Biochemist: The target is an F-box/kelch-repeat protein from rosids: MAPHLVLFFHHLTGSSKSFLVCNFLAKSSRIVEFPSYPFAFESLAFVSMPFGYKIFVLCSKFSSNSVFVYDSRVHSWQKFDRFEPILGDNYRQEGVFFNGSLYFTTSEPFSIVCFDLESGRWERLDNELPGDLTFVRLVSDGENKLYLIGGVGRNGISRSMKLWELGGGRNWIEAESLPELMCKKFVSVCYHNYERVYCFWHQGMICVCCYTWPEILYCKVSKRTWHWLPKCPSLPEKWSCGFRWFSFVPELYATV

The starting minibinder is: GDSDVEVSSGVKFFLDEKGRPTALNVLLIEKKKELWAVFLFVPLSEQKKAQRAVDAIIKLARTGPITKEKIEEIVKKAGIPGLNLYIFPNKLN

Co-folded model of the target and the binder:
Amino acid sequence: MAPHLVLFFHHLTGSSKSFLVCNFLAKSSRIVEFPSYPFAFESLAFVSMPFGYKIFVLCSKFSSNSVFVYDSRVHSWQKFDRFEPILGDNYRQEGVFFNGSLYFTTSEPFSIVCFDLESGRWERLDNELPGDLTFVRLVSDGENKLYLIGGVGRNGISRSMKLWELGGGRNWIEAESLPELMCKKFVSVCYHNYERVYCFWHQGMICVCCYTWPEILYCKVSKRTWHWLPKCPSLPEKWSCGFRWFSFVPELYATV
Amino acid sequence: GDSDVEVSSGVKFFLDEKGRPTALNVLLIEKKKELWAVFLFVPLSEQKKAQRAVDAIIKLARTGPITKEKIEEIVKKAGIPGLNLYIFPNKLN
């Protein structure tokens, strides 16, 4: 299932805060007004579902200090309690949708928390994470698999990078190790600054990126092969705001 | 004129369905109780042409009435291979 793009804008005539939801193939759009003021958020996620979508907004501690979830099926917002622990420092996490919930990583000591989009309940996963992690990231295909990607090492220096899959017993099962040469390149291009690392799923590929480097490291999951997607020649060598890659595959018949 | 026009623009980078690097140029123009959302999907290699088209659309918005036809004419003149253009006029309350 491919997500829609969710566009966020801060200022409309009349001072309301709104989201614009578009279906580009069906050429339809909808403005969704946010029900609370002032508007400041730490996380924003858009979740496509078979018969609609949800918008997740984790509001700043200093504004609403709450979670709001929009449900497109009923065109309304619900308000829920904010999870007290800070979700981390990896660039306003968008959450990873898996099995009805958004999954997040925390800062050290690393843990995984999830938010049930229907009930509004937060849960900290008590599964033991792999040892000696230098960073941890999540990626999912949305319904079937949840992967954990992390560096393994000590004192902030990753000696390897690995991929784990969440098993049926809620345990992390090692699936892959990144080839040594590719690991060395990746940690070098991010200068061991793992705040800049992010991951996403794209049509059977797990993509691993660094905001300060334009190439995409990816794994073709079915073939268990790793590759670099080279820098597009049109990108500048350095970019002050960094590089942020997304996956986009339009869903023709989704209702806005 | 331009005192009633608010413009936001930005660019997002992504992989398309065939794994090709793509840029989405997003242009939001609020004018006279309308929100015009204009999206240019271009191969990343054409981003410079896309930016020039976006700049021309902003100039149109600040100097006169906006229509789909005028936006389409500006974009056609830019001659951007592989472009997909989407225009959404919305009414605001």
């Amino acid at each position: 299932m491919a997500p829609h793009l969710v566009l966020f804008f801060h200022h409309l005539t009349g001072s309301s805060k709104s989201f614009l939801v578009c279906n580009f193939l069906a050429k339809s759009s909808r403005i969704v007004e946010f029900p609370s003021y002032p508007f400041a958020f730490e996380s924003l996620a858009f979740v496509s579902m078979p018969f609609g979508y949800k918008i997740f907004v984790l509001c700043s501690k200093f504004s609403s200090n709450s979670v709001f979830v929009y449900d497109s099926r009923v065109h309304s917002w619900q308000k829920f309690d904010r999870f007290e622990p800070i979700l981390g420092d990896n660039y306003r996490q968008e959450g990873v949708f898996f099995n009805g919930s958004l999954y997040f990583t925390t800062s050290e000591p690393f843990s995984i928390v999830c938010f049930d989009l229907e009930s509004g309940r937060w849960e900290r996963l008590d599964n033991e994470l792999p040892g000696d992690l230098t960073f941890v990231r999540l990626v999912s295909d949305g319904e079937n698999k949840l992967y954990l990607i992390g560096g393994v090492g000590r004192n902030g220096i990753s000696r390897s990078m690995k991929l784990w899959e969440l098993g049926g017993g809620r345990n992390w099962i090692e699936a892959e190790s990144l080839p040594e040469l590719m690991c060395k390149k990746f940690v070098s291009v991010c200068y061991h600054n793992y705040e800049r690392v992010y991951c996403f799923w794209h049509q059977g590929m797990i993509c691993v990126c660094c905001y300060t480097w334009p190439e995409i490291l990816y794994c073709k999951v079915s073939k268990r092969t790793w590759h670099w997607l080279p820098k597009c020649p049109s990108l500048p060598e350095k970019w002050s705001c960094g590089f942020r890659w997304f996956s986009f595959v339009p869903e023709l018949y989704a209702t806005v | 004129g331009d005192s009633d026009v608010e413009v936001s623009s930005g660019v997002k980078f992504f992989l398309d369905e065939k794994g090709r690097p793509t840029a989405l140029n997003v242009l939001l123009i609020e004018k006279k109780k309308e929100l015009w959302a204009v999206f240019l999907f271009v191969p990343l290699s054409e981003q410079k042409k896309a930016q020039r088209a976006v700049d021309a659309i902003i100039k149109l918005a600040r100097t006169g009435p906006i229509t789909k036809e005028k936006i389409e004419e500006i974009v056609k003149k830019a001659g951007i291979p592989g472009l997909n253009l989407y225009i959404f006029p919305n009414k605001l309350n």

All structures and binding effects here are computed, not measured. What does Phe14Asp/Ala37Glu do to the binder?

Structural biologist: It gives a large predicted loss. Binder Phe14, on strand 1, lies against target Phe246 and Phe248, while Ala37, on strand 3, grazes target Leu20. The variant has no reliable pose. Both edits put charge beside hydrophobic side chains, a plausible cause.

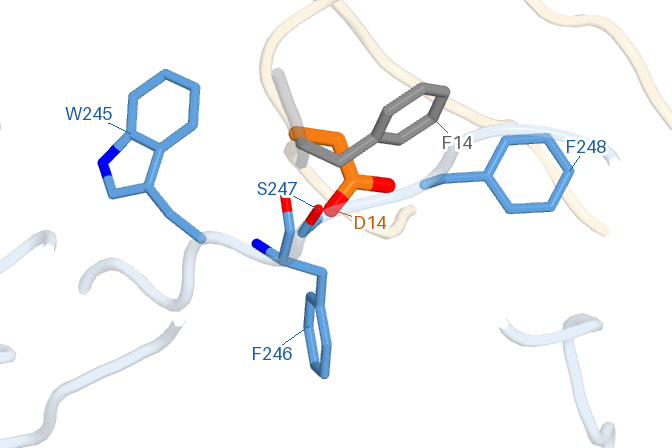
Phe14Asp laid onto the earlier pose, with the old side chain gray, the new one orange, and target Trp245, Phe246, Ser247 and Phe248 blue. Throughout, dashed lines are the polar contacts of just the one model drawn; the discussion ignores those that don't recur across predictions.

Biochemist: What about Phe14Trp/Asp16Leu/Val26Tyr/Phe88Ser?

Structural biologist: That is expected to hurt. Trp14 keeps both aromatic partners and Tyr26 reaches target Phe8, but Leu16 loses the backbone hydrogen bond to target His202. On strand 4, Phe88 covers target Cys22, Phe24 and Lys27 through Ser29, whereas serine only hydrogen-bonds to Ser29. Uncovering that patch may outweigh the added packing.

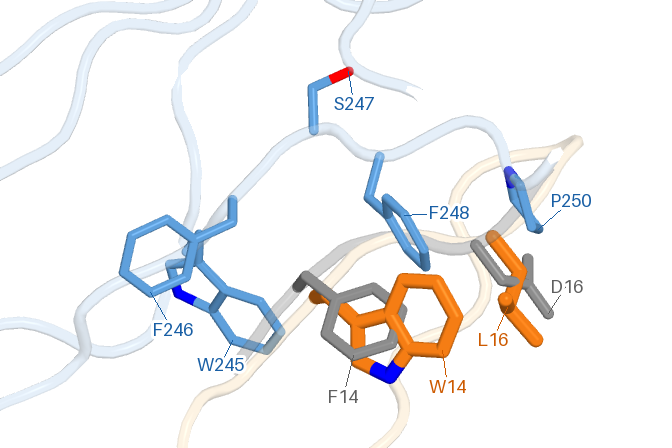
Phe14Trp/Asp16Leu beside target Trp245, Phe246, Phe248 and Pro250.

Biochemist: And Phe39Leu/Leu44Glu?

Structural biologist: Predicted binding is reduced. Phe39, on strand 3, contacts target Leu7, Cys22 and Phe24; the smaller leucine meets only target Phe8. In a binder loop, Glu44 gains a hydrogen bond to the backbone of target Leu235 but gives up leucine's contact with target Trp245. Both edits seem to sacrifice hydrophobic packing.

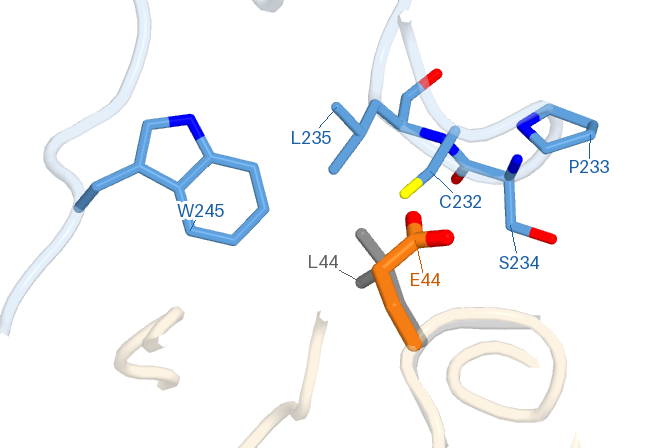
Leu44Glu beside target Cys232, Ser234, Leu235 and Trp245.

Biochemist: How does Asp16His/Leu35Val fare?

Structural biologist: The calculation strongly disfavors it, so the start remains the running best. Asp16 hydrogen-bonds through its backbone to target His202, and Leu35, on strand 3, only brushes target Ile31. The variant cannot be placed with confidence, and those modest contacts don't explain so large a drop.

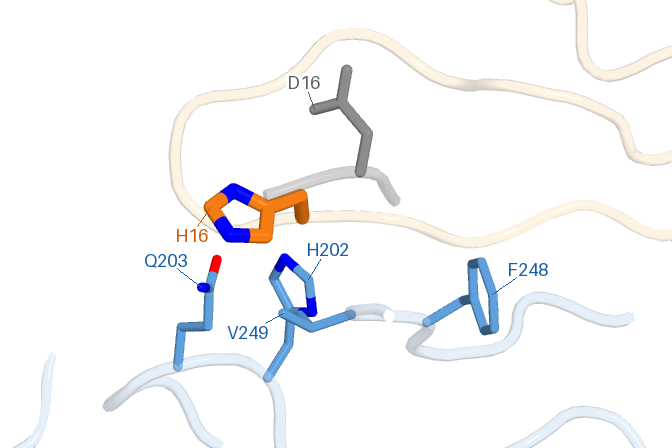
Asp16His laid onto the earlier pose, near target His202, Gln203, Phe248 and Val249.

Biochemist: What happens with Glu6Lys/Thr22Ile?

Structural biologist: It brings a predicted gain and becomes the running best. Glu6, on strand 1, has no stable partner, while lysine lightly touches target Thr13 and Gly14. Position 22, on strand 2, makes no lasting contact either way. Binder Leu15 also picks up target Trp245, which may contribute, but neither edit can be credited alone.

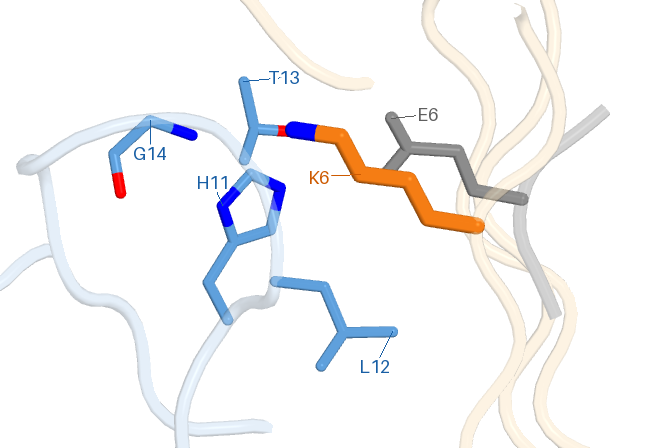
Glu6Lys near target His11, Leu12, Thr13 and Gly14.

Biochemist: From there, Phe14Glu/Leu92Lys?

Structural biologist: By the model, that is far less likely to bind. Glu14 abandons target Phe246 and Phe248 and just skims target His202. Loop residue Lys92 settles against target His11, but binder Leu15 and Glu30 lose packing with target Trp245 and Thr13, respectively. Again, a carboxylate appears ill suited to the aromatic patch.

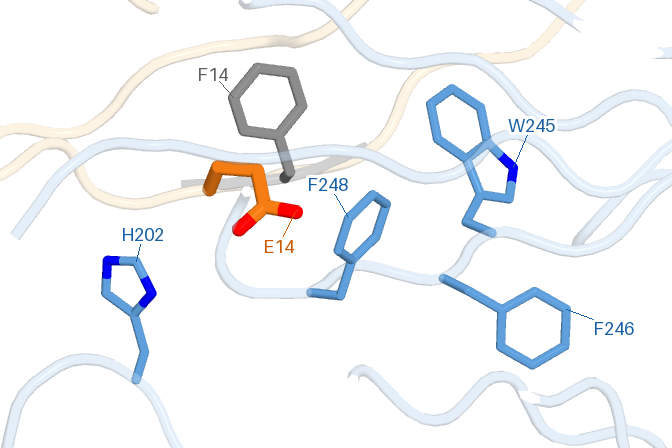
Phe14Glu with target His202, Trp245, Phe246 and Phe248.

Biochemist: What does Lys12Phe/Leu15Asp do?

Structural biologist: Predicted binding falls sharply, and no dependable pose emerges. In the running best, Lys12 rests on target Phe246, and Leu15 sits among target His202, Ile216 and Trp245. Burying aspartate there would strip water from its charge, a likely cost, though Phe12 may share the blame.

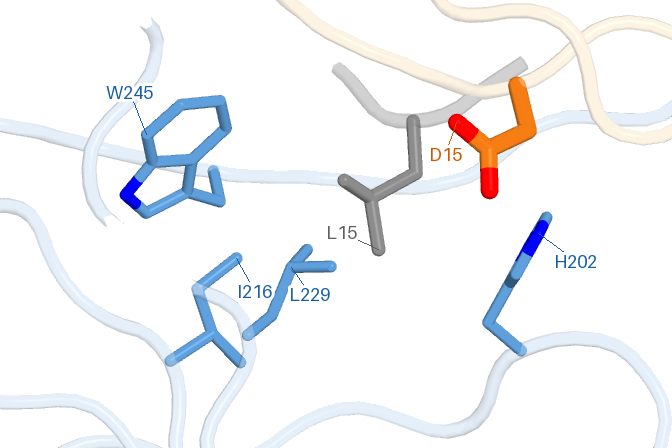
Leu15Asp laid onto the earlier pose, among target His202, Ile216, Leu229 and Trp245.

Biochemist: And Phe13Tyr/Asn90His?

Structural biologist: This pair is expected to help, and both edits carry forward. Tyr13 loses target Trp239 but keeps target Phe243 and Trp245, along with the backbone hydrogen bond joining strand 1 to target Phe246. On strand 4, His90 preserves asparagine's hydrogen bond to target Ser29 and contact with Ile31, and adds packing against target Leu20 and Ser29. A polar ring can do both jobs, which may suit this mixed surface.

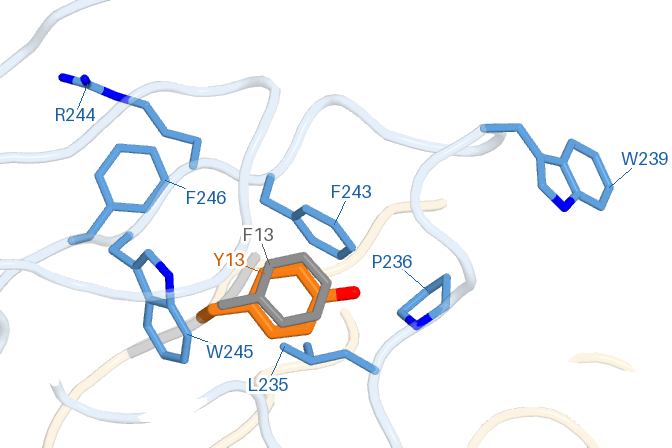
Phe13Tyr with target Leu235, Trp239, Phe243, Trp245 and Phe246.

Biochemist: How about Ser8Lys/Ile22Ser?

Structural biologist: Predicted binding is about unchanged, so the running best stays. Position 8, on strand 1, has no steady partner as serine or lysine, and Ser22 merely grazes target Trp245. Both seem peripheral.

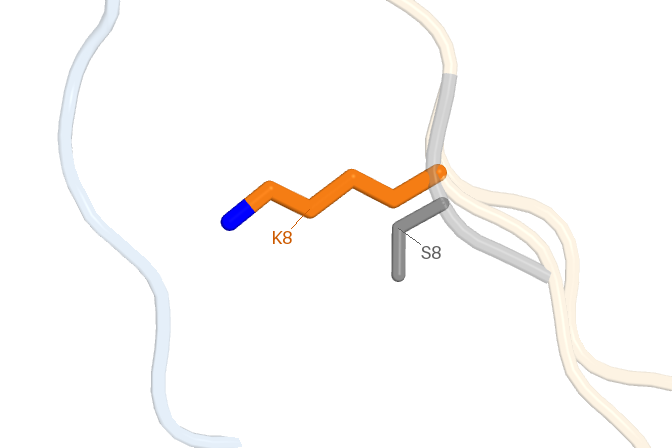
Ser8Lys, with no target residue close enough to draw.

Biochemist: And Ile22Ser/Val26Ala?

Structural biologist: The calculation shows no real preference, and the pair is not kept. Ala26, on strand 2, loses valine's contact with target Phe8, while Ser22 again brushes target Trp245. The pose shifts, and binder Lys6, Glu17 and Leu24 gain contacts with target His10, Gln203 and Leu5, respectively, perhaps offsetting the loss.

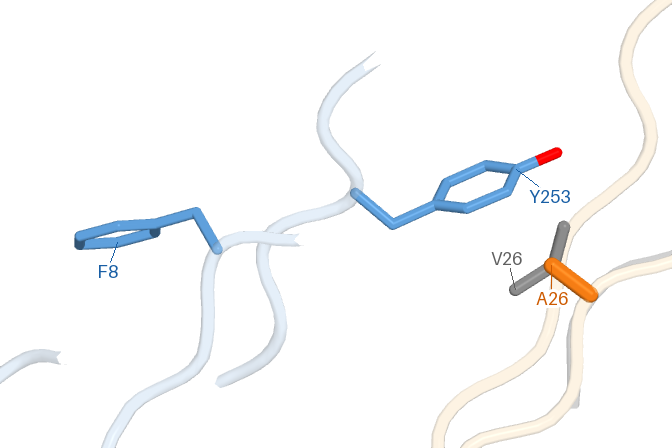
Val26Ala near target Phe8 and Tyr253.

Biochemist: What comes of Asp16Asn/Phe41Tyr?

Structural biologist: A predicted loss. Asn16 retains the backbone hydrogen bond to target His202. Phe41, on strand 3, bridges target Phe24 and Phe248, but tyrosine keeps only a faint touch on Phe248. Its hydroxyl may fit poorly in that nonpolar spot, although removing Asp16's charge could matter too.

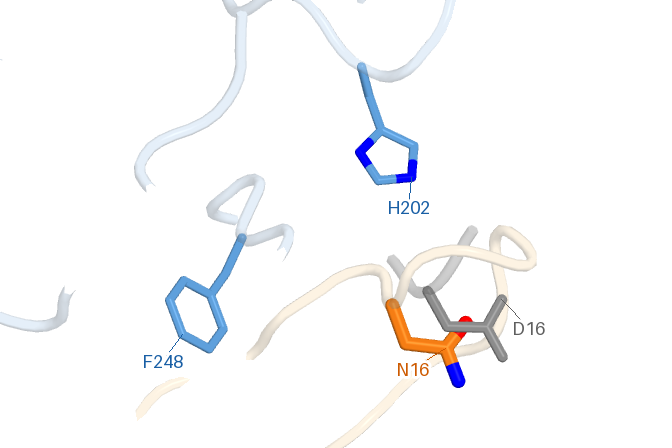
Asp16Asn beside target His202 and Phe248.

Biochemist: What about Ser8Lys/Phe14Tyr?

Structural biologist: The model rates it about level, so the running best holds. Tyr14 lies against target Phe246 and Phe248 as phenylalanine does, suggesting room for a hydroxyl here. Lys8 hydrogen-bonds to the backbone of target Phe9, while binder Leu15 and Asp16 let go of target His202.

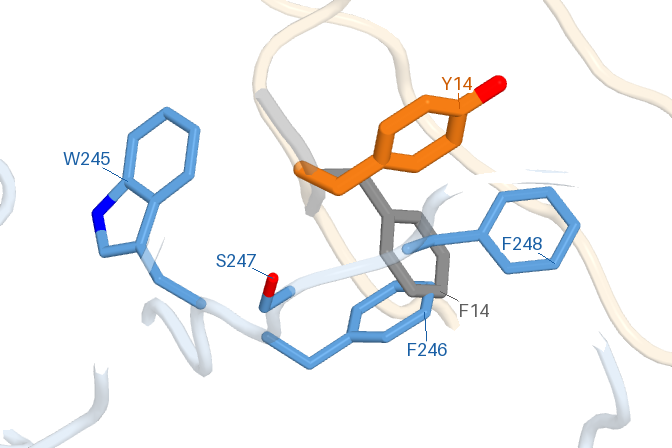
Phe14Tyr beside target Trp245, Phe246, Ser247 and Phe248.

Biochemist: How does Lys12Val/Leu15Val/Leu44Tyr/Tyr86Phe compare?

Structural biologist: It is expected to hurt badly. Val12 still meets target Phe246, Phe86 keeps target Phe24 and Lys27, and Tyr44 lies along target Ser234 through Pro236. Val15, however, loses all of leucine's contacts. The pose moves, and binder Tyr13 loses both its aromatic packing and its backbone bond to target Phe246. Valine may be too short to anchor strand 1, though this round doesn't isolate it.

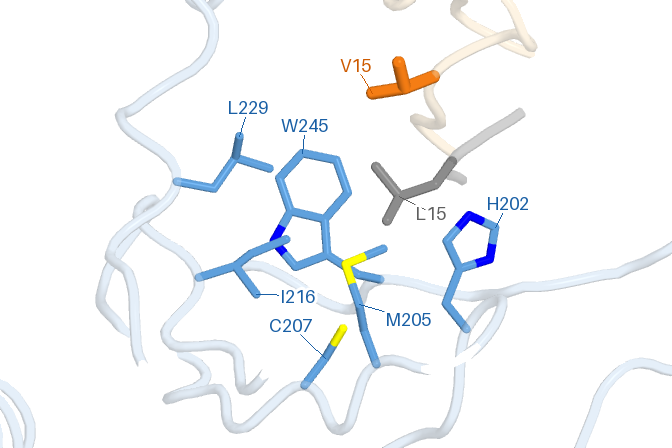
Leu15Val with target His202, Cys207, Ile216, Leu229 and Trp245.

Biochemist: And Phe14Tyr/Glu17Ala/Ile22Ser/Lys32Asp?

Structural biologist: Predicted binding improves, making this the running best. Loop residue Glu17 only skims target Gln203, whereas Ala17 hydrogen-bonds to it through the backbone and nestles against target Val249. Tyr14 keeps its aromatic partners, Ser22 grazes target Trp245, and loop position 32 stays off the interface. Binder Val26 and Leu28 also reach target Leu7. Tyr14 and Ser22 each appear in neutral rounds, so Ala17 or Asp32 may make the difference, or the combination may.

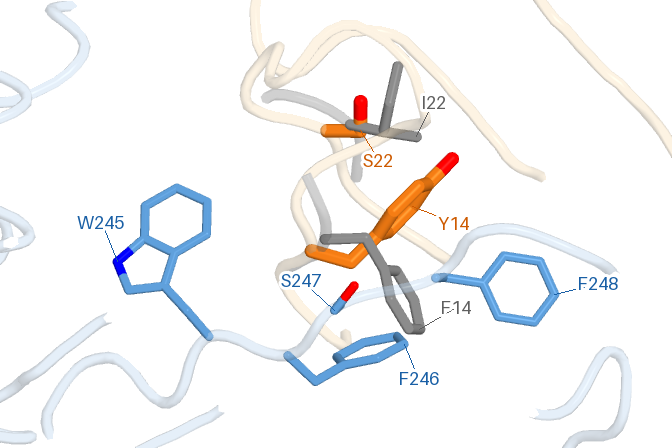
Phe14Tyr/Ile22Ser near target Trp245, Phe246, Ser247 and Phe248.

Biochemist: What follows from Lys6Trp/Tyr14Gly/Leu15Ser/Phe88Asn?

Structural biologist: A large predicted loss, with no trustworthy pose. In the running best, Lys6 hydrogen-bonds to the backbone of target His10, and Tyr14 and Phe88 cover their aromatic patches. Leu15 fits among target Phe200, His202, Ile216 and Trp245, while its backbone pairs with target Phe246 and Phe248. Glycine, serine and asparagine probably remove several hydrophobic anchors at once.

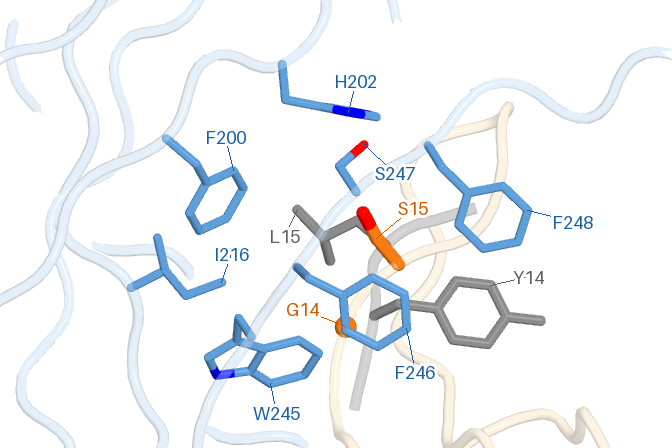
Tyr14Gly/Leu15Ser laid onto the earlier pose, with target Phe200, His202, Ile216, Trp245, Phe246 and Phe248.

Biochemist: How about Ala17Glu/Val26Ala/Ala37Ser/Leu44Ala?

Structural biologist: That is heavily disfavored by the calculation. Glu17 loses the backbone bond to target Gln203, Ala26 trades target Leu7 for Phe8, and Ser37 still only brushes target Leu20. Leu44 presses against target Cys232, Ser234 and Leu235, but alanine scarcely reaches that loop. Glu17 and Ala26 occur together in an earlier neutral round, which casts some suspicion on Ala44, though the losses may simply add up.

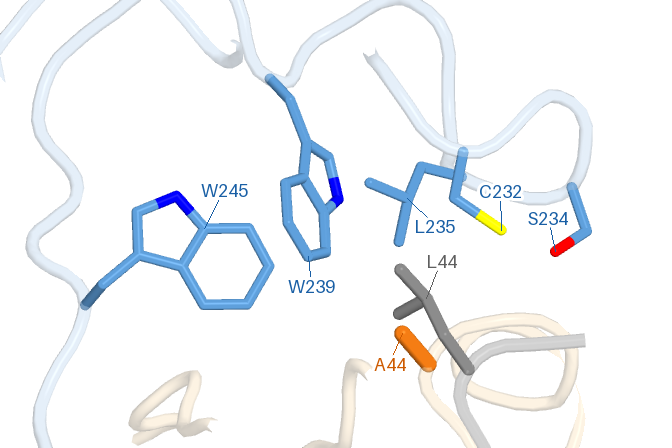
Leu44Ala near target Cys232, Ser234, Leu235, Trp239 and Trp245.

Biochemist: And Tyr13Trp/Phe88Asn?

Structural biologist: The model finds it much less likely to bind. Trp13 keeps tyrosine's contacts and adds target Pro236 and Phe243. Asn88, like serine earlier, replaces broad packing with a hydrogen bond to target Ser29. Losing that ring is the likelier cause, although tryptophan's bulk could carry its own cost.

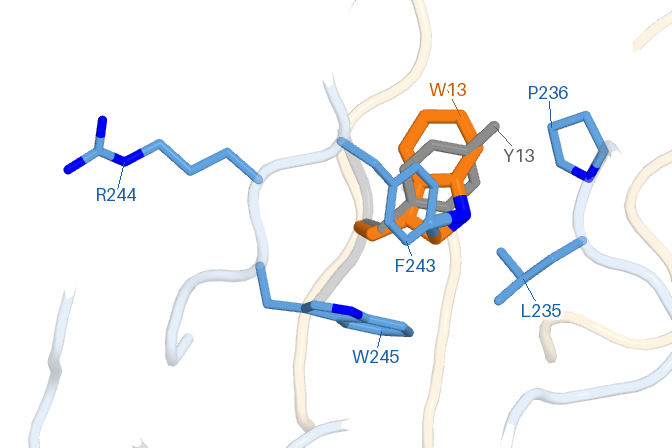
Tyr13Trp with target Leu235, Pro236, Phe243, Arg244 and Trp245.

Biochemist: Which design is best overall?

Structural biologist: The one carrying Glu6Lys/Phe13Tyr/Phe14Tyr/Glu17Ala/Thr22Ser/Lys32Asp/Asn90His, with a large predicted gain over the start and a confidently modelled interface.

Its sequence is: GDSDVKVSSGVKYYLDAKGRPSALNVLLIEKDKELWAVFLFVPLSEQKKAQRAVDAIIKLARTGPITKEKIEEIVKKAGIPGLNLYIFPHKLN

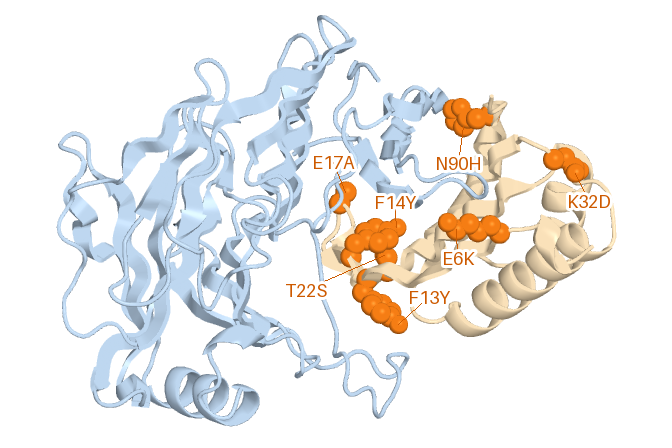
The whole final complex, with the target pale blue, the binder pale orange, and side chains that differ from the start as orange spheres.

Biochemist: So what does this target want from a binder?

Structural biologist: The predictions favor a strand that pairs with the backbone of target Phe246 and Phe248 and covers the surrounding hydrophobic surface. That means phenylalanine or tyrosine at binder positions 13 and 14, and leucine at 15 reaching toward target Ile216 and Trp245. The best design follows these with Asp16 and a small Ala17.

Across the binder's sheet, they favor Phe39, Phe41 and Phe88 around target Phe24, with His90 combining packing and a hydrogen bond at target Ser29. Leucine is preferred at loop position 44, against target Cys232 and Leu235. Binder positions 8 and 22 appear tolerant.

The predictions argue against acids at 14, short or polar residues at 15, and small polar residues at 88. Every round that replaces Asp16, Phe39, Phe41 or Leu44 is also disfavored. Because the edits come in groups, these preferences are inferences, but a new hydrogen bond repeatedly fails to rescue predicted binding when a hydrophobic anchor is lost.